Client: A tryptophan sits among acidic residues on the helical face of my target, a colicin D immunity protein domain-containing protein from Synergistes jonesii.

The target is: MEEVIETKAGIQFKEMCEKLVAGELSAKDFAHQYLDLWDGEYDQISEWEYNTYLDDLIMSVSLYEPDPNVYEAEKEDGLLNDDALLADVKKYLEVYREAKNKSDFISHAQNGLFQ

My starting nanobody is: DVQLVESGGGLVQAGGSLRLSCAASGFTASYSFYYWGRQAPGKGREWVSGIAARKGVTAYASSVKGRFTISRDNAKNTLYLQMNNLKPEDTALYYCVKIDIDLDDEEPDFDPRRYWGQGTQVTVSS

Structure prediction before any mutation:
């Protein structure tokens, strides 16, 4: 069973996602910075961070196509444009937050706090 | 002039194993990412597993984690997918993709170029 642990590297990934959702980072710049961080720091994240959303996130980044002409020509190959990448990142952040909240609730129930 | 050729597919019983290969030829960019995808008949494409070429960092879809292992032999320029404990729902056409990206430190430019294999069929009988 994976332990809920937030790491320094995992927080950097989460902050990138939050900047994208807030409109402070373009989809193209997000994809570039994500791969740069992944190549340098990926082995520093926890198993919980990876399994919760970061494995899905690398999938979406690998499918992202920033050129709209290439996207339209090849979208039947499962590529993502700016809007689709943004939508995926919003979903992953929600999954992350819900998984963390659920873990806190179970811990309280096991300690006899849940009435 | 990048070419990708998959092999190793076939018919296998549930619980069995297969090892897929993807032989790549052509140039390697400063940053390359490889992945395996799959497509079952009448369904959309599903990303399965990827590996970054520089440090070999790997990622897996939740549906295959713990059963599949992606690897790369740099000397042979060949990507592998070891598939263990196969299930009927793993039945699909498996294809490899190479993504070449120029991560230029002077300009933040995400300009991926994708090269697609034609695929190799994996069929898992119950």
């Amino acid at each position: 069973m994976e332990e809920v642990i937030e790491t320094k590297a995992g927080i950097q990934f989460k902050e990138m996602c939050e900047k994208l959702v807030a409109g402070e980072l373009s989809a193209k710049d997000f994809a570039h910075q994500y791969l740069d961080l992944w190549d340098g720091e990926y082995d520093q994240i926890s198993e919980w961070e990876y399994n919760t959303y970061l494995d899905d996130l690398i999938m979406s980044v690998s499918l992202y196509e920033p050129d709209p002409n290439v996207y339209e020509a090849e979208k039947e190959d499962g590529l993502l444009n700016d809007d689709a990448l943004l939508a995926d990142v919003k979903k992953y952040l929600e999954v992350y937050r819900e998984a963390k909240n659920k873990s806190d609730f179970i811990s309280h129930a096991q300690n006899g706090l849940f009435q | 002039d990048v070419q990708l050729v998959e092999s190793g597919g076939g018919l296998v019983q549930a619980g069995g194993s297969l090892r897929l290969s993807c032989a790549a030829s052509g140039f390697t960019a400063s940053y390359s990412f490889y992945y395996w995808g799959r497509q079952a008949p009448g369904k959309g494409r599903e990303w399965v597993s990827g590996i970054a070429a520089r440090k070999g960092v790997t990622a897996y879809a939740s549906s295959v984690k713990g059963r599949f292992t992606i690897s790369r032999d740099n000397a042979k320029n060949t990507l592998y997918l070891q598939m263990n404990n196969l299930k009927p729902e793993d039945t699909a056409l498996y294809y490899c993709v190479k993504i070449d990206i120029d991560l230029d430190d002077e300009e933040p430019d995400f300009d991926p170029r994708r090269y697609w294999g034609q695929g190799t069929q994996v069929t898992v009988s119950s």

Consultant: The structures and binding effects here are predictions from modelled interfaces, not measurements. Numbering is sequential along each chain, with no antibody scheme, making that tryptophan target Trp38.

Client: Could you tell me whether Ser30→Arg, in the binder's CDR1, improves affinity?

Consultant: Yes, predicted affinity improves, and this becomes the working design. Serine has no stable contact, whereas arginine forms a salt bridge with target Asp39. Its reach and positive charge probably suit this acidic patch, though contacts elsewhere also rearrange.

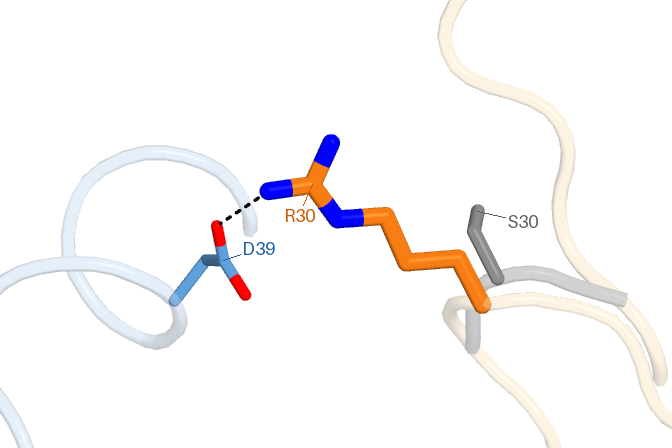
Ser30→Arg beside target Asp39, with the old side chain gray, the new one orange and the target blue. These views use one predicted model apiece and draw its polar contacts as dashes; the text goes by what most predictions agree on, which may be fewer bonds.

Client: Explain briefly how Tyr31→Ser/Gly50→His changes binding.

Consultant: It erodes predicted binding, so the working design stands. In CDR1, serine trades tyrosine's packing against target Leu35 and Asp39 for a hydrogen bond to that aspartate. In CDR2, histidine rests on target Met59, which glycine only grazes, and bonds to the target's Asp55 backbone. The binder also shifts. Losing the aromatic ring may be the cost, but neither replacement is isolated.

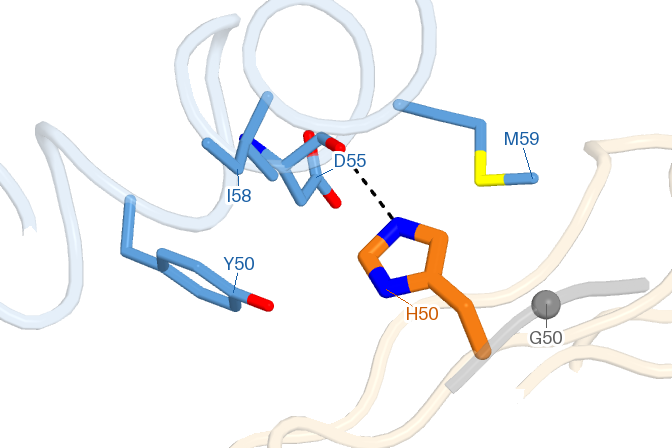
Gly50→His near target Tyr50, Asp55, Ile58 and Met59.

Client: Would you keep the Phe33→Ile/Arg114→Gln mutant or drop it?

Consultant: Drop it; modelled binding suffers badly. Phe33 in CDR1 lies against target Leu35, Ile58 and Ser62. Arg114 in CDR3 pairs with target Glu65, touches target Leu79 and bonds to the target's Tyr64 backbone. The mutant cannot be placed reliably, so blaming the lost ring or charge is inference.

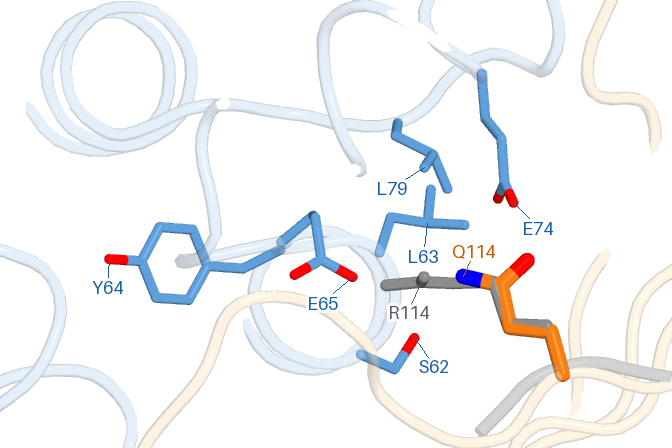
Arg114→Gln overlaid on the earlier pose, near target Tyr64, Glu65, Glu74 and Leu79.

Client: I'm deciding whether to order Pro108→Gly. Does it bind better or worse than the working design?

Consultant: Neither, it's predicted to be about the same, and proline stays. This CDR3 proline has no lasting contact, and glycine merely brushes target Lys28, Asp29 and His32. Binder Glu107 loses its salt bridge to target Lys28, while binder Asp109 escapes the like charge of target Asp29. Those effects may cancel.

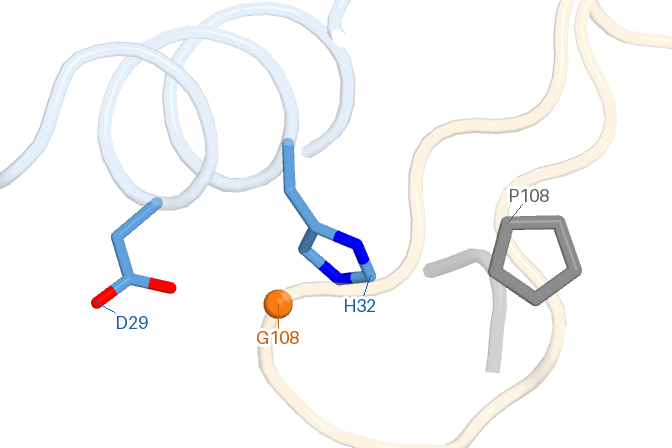
Pro108→Gly near target Asp29 and His32.

Client: Does Phe33→Gly/Ala59→Val improve affinity?

Consultant: No, computed affinity drops, so neither is kept. Glycine gives up the ring's packing on target Leu35, Ile58 and Ser62. In CDR2, valine meets target Tyr50 and Asp55 in place of alanine's partner, target Met59. That exchange probably cannot make up for the missing ring.

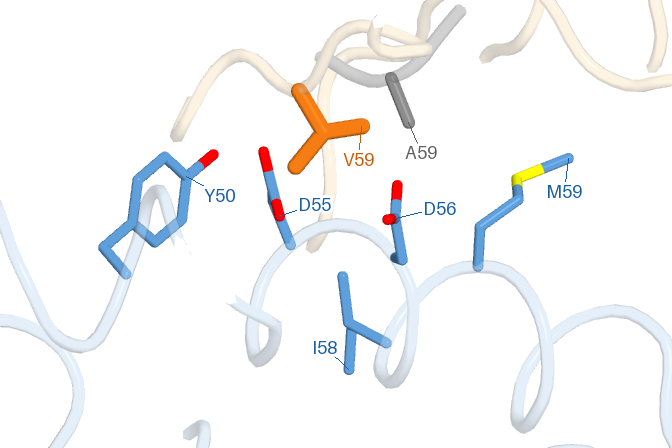
Ala59→Val near target Tyr50, Asp55 and Met59.

Client: How does Ala29→Gly/Tyr31→Phe change binding?

Consultant: It boosts predicted binding, and both CDR1 replacements join the working design. Position 29 has no persistent contact either way, and phenylalanine covers target Leu35 and Asp39 just as tyrosine does. The contacts don't explain the gain; shedding the hydroxyl or freeing the loop could contribute.

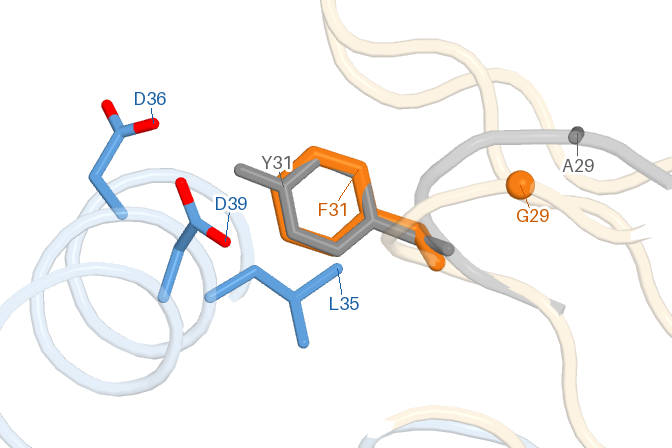
Ala29→Gly/Tyr31→Phe beside target Leu35, Asp36 and Asp39.

Client: Would you keep or drop Ile99→Val?

Consultant: Either way; expected binding hardly shifts, so isoleucine stays. This CDR3 residue skims target Ser62 and Leu63, and the shorter valine skims only the serine. Binder Arg114 gains a hydrogen bond to that serine's backbone. There seems to be little packing to lose.

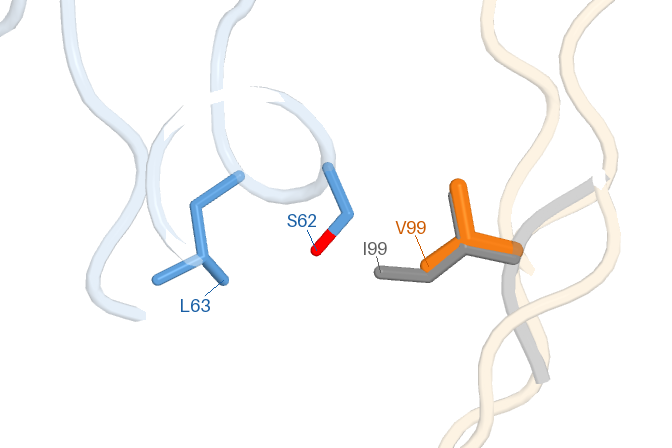
Ile99→Val beside target Ser62 and Leu63.

Client: Does Phe31→Glu/Phe33→Ser bind better or worse?

Consultant: Much worse in the predictions, so it is set aside. Binder Phe31 covers target Leu35 and Asp39, and binder Phe33 covers target Ile58 and Ser62. No trustworthy pose emerges for the mutant. Plausibly, polar side chains cannot replace that packing, and glutamate would also face a like charge.

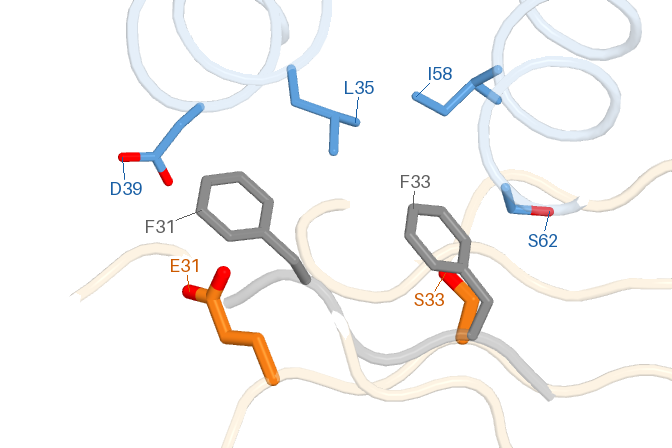
Phe31→Glu/Phe33→Ser overlaid on the earlier pose, with target Leu35, Asp39, Ile58 and Ser62.

Client: Can you tell me whether Val57→Ala improves affinity?

Consultant: No, modelled affinity is steady, and valine remains. In CDR2, valine touches target Tyr42, Tyr50 and Asp55, while alanine settles against target Trp38 and Tyr50. This aromatic patch apparently accepts either small nonpolar group.

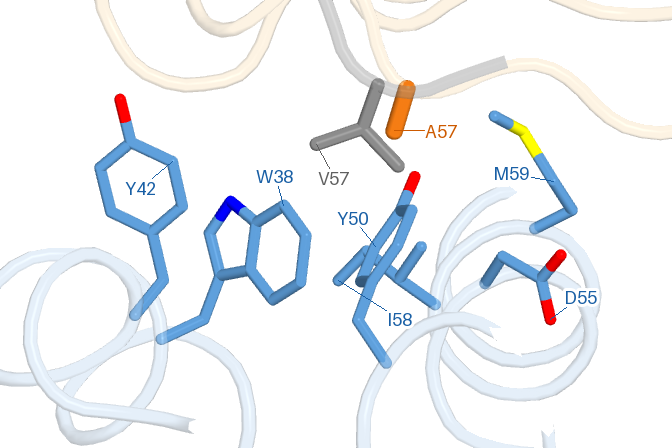
Val57→Ala among target Trp38, Tyr42, Tyr50 and Asp55.

Client: What does Phe33→Tyr do to binding?

Consultant: It sharply erodes predicted binding, so phenylalanine stays. Both rings lie on target Ile58 and Ser62, so the contacts alone don't explain it. The only chemical difference is a hydroxyl, which may be crowded or buried without a partner.

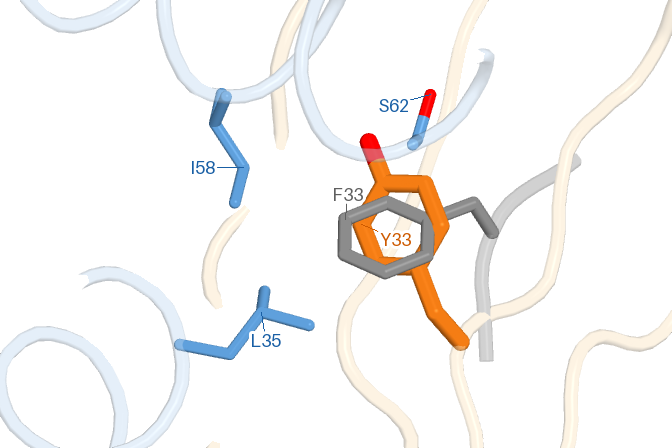
Phe33→Tyr beside target Leu35, Ile58 and Ser62.

Client: Should I keep or drop Gly50→Trp/Ile51→Tyr?

Consultant: Either way; computed binding is about level, and the working design is unchanged. Both original CDR2 residues just graze target Met59. Tryptophan packs against target Trp38, Ile58 and Met59 and hydrogen-bonds to target Ser62, while tyrosine finds no regular partner. Binder Arg30 gains a salt bridge to target Asp36, but binder Phe33 loses target Ile58, perhaps offsetting the gains.

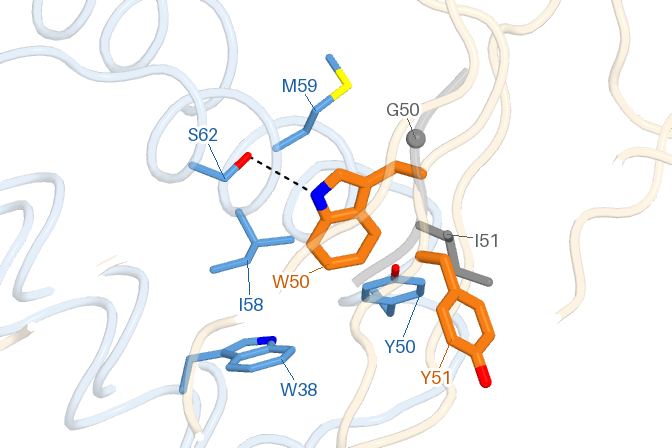
Gly50→Trp/Ile51→Tyr near target Trp38, Ile58, Met59 and Ser62.

Client: If I order Glu107→Leu/Phe110→Gln, should I expect better or worse binding?

Consultant: Far worse; predicted binding plunges, and neither is adopted. In CDR3, Glu107 pairs with target Lys28, and Phe110 nestles among target Ala31, Leu35, Val61, Tyr64 and Pro66. The mutant's placement is uncertain. Leucine cannot form the salt bridge, and glutamine probably suits that hydrophobic pocket poorly.

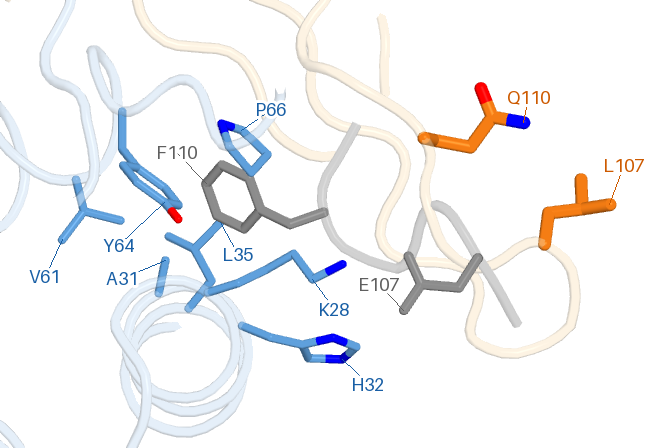
Glu107→Leu/Phe110→Gln overlaid on the earlier pose, with target Lys28, Leu35, Val61, Tyr64 and Pro66.

Client: Is affinity improved by Phe33→Ile/Ile99→Thr?

Consultant: No, expected affinity drops steeply, so the working design holds. Isoleucine at 33 keeps target Ser62 but loses target Ile58, and position 99 remains marginal as threonine. Binder Arg30 also loses its bridge to target Asp39. Since valine is tolerated at 99, the lost ring is the likelier cause, though threonine's polarity could matter.

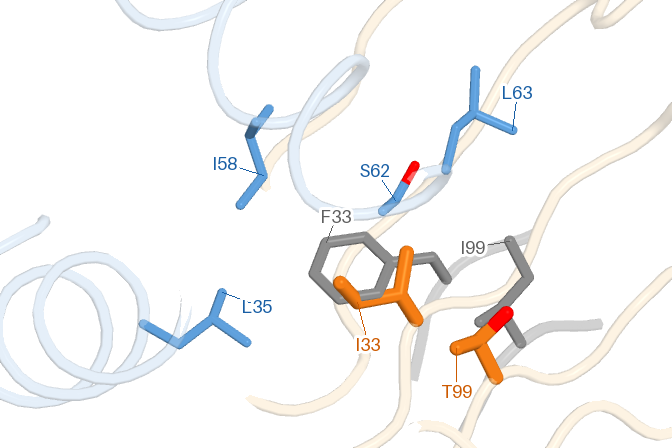
Phe33→Ile/Ile99→Thr near target Leu35, Ile58, Ser62 and Leu63.

Client: Explain how Tyr35→His/Asp109→Glu changes binding.

Consultant: It boosts modelled binding, and both enter the working design. In CDR1, tyrosine touches target Leu63 and bonds to the target's Asp77 backbone. Histidine keeps the leucine, adds target Met59 and bonds to target Ser62 instead. In CDR3, glutamate retains the salt bridge to target Lys28 and the backbone hydrogen bond to target His32, without sitting close to target Asp29. Better fit, less repulsion or both may be responsible.

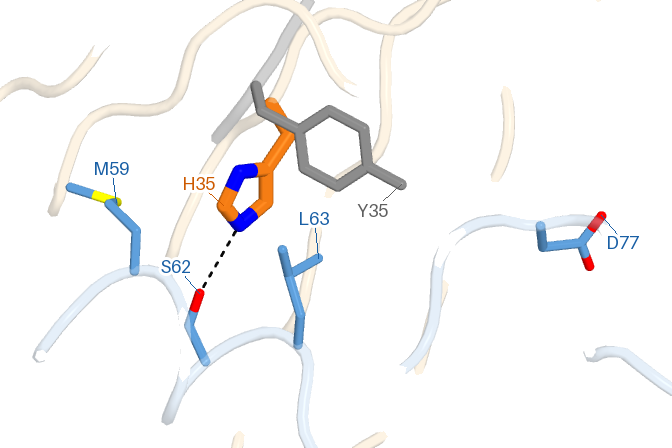
Tyr35→His among target Met59, Ser62, Leu63 and Asp77.

Client: Would you keep the Ile101→Gln/Arg114→Ala mutant?

Consultant: Drop it; predicted binding suffers greatly. In CDR3, Ile101 rests on target Leu35 and Ser62. Binder Arg114 bridges target Glu65 and Glu74, touches target Leu79 and bonds to the target's Tyr64 backbone. With no dependable pose for the mutant, lost nonpolar packing and lost charge both remain suspects.

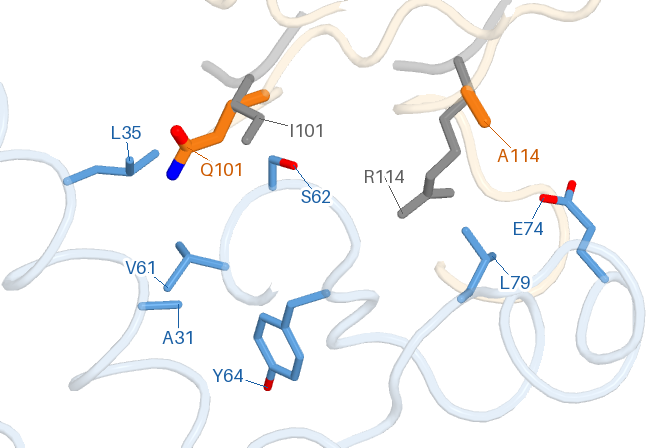
Ile101→Gln/Arg114→Ala overlaid on the earlier pose, with target Leu35, Ser62, Tyr64, Glu74 and Leu79.

Client: Which design comes out best overall?

Consultant: The one carrying Ala29→Gly/Ser30→Arg/Tyr31→Phe/Tyr35→His/Asp109→Glu. It is predicted to bind far better than the start, with a confidently modelled interface.

Its sequence is: DVQLVESGGGLVQAGGSLRLSCAASGFTGRFSFYHWGRQAPGKGREWVSGIAARKGVTAYASSVKGRFTISRDNAKNTLYLQMNNLKPEDTALYYCVKIDIDLDDEEPEFDPRRYWGQGTQVTVSS

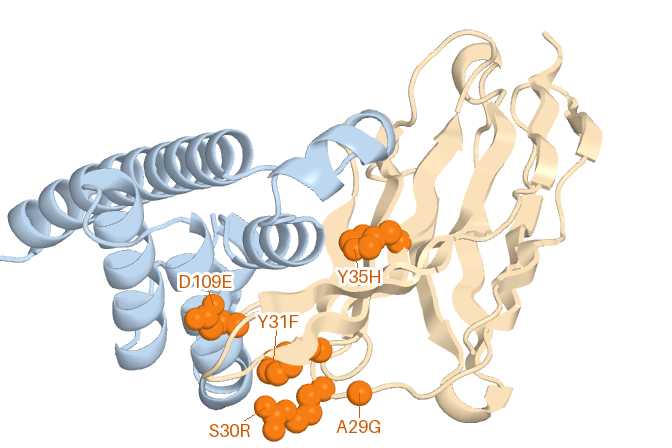
The final complex, with the target pale blue, the binder pale orange and the replaced side chains as orange spheres.

Client: So what does this target want from a binder?

Consultant: The predictions favor a nonpolar core edged with complementary charges. The core uses binder Phe31 over target Leu35 and Trp38, binder Phe33 on target Ile58 and Ser62, and binder Phe110 in the pocket by target Val61 and Tyr64, supported by the binder's Ile101 and hydrogen-bonding His35. Around it, they favor binder arginines at 30 and 114, facing target Asp39 and Glu65 respectively, and binder glutamates at 107 and 109, facing target Lys28. Of these choices, only Arg30 and Phe33 are backed by single replacements.

The changes at binder positions 57, 99 and 108 make little predicted difference, and extra contacts at 50 bring no evident gain. Avoid trading the core's phenylalanines or isoleucine for polar side chains, or removing the charge at 114. Above all, leave binder Phe33 alone: every mutant that alters it is predicted to bind worse, even when the change is just a hydroxyl.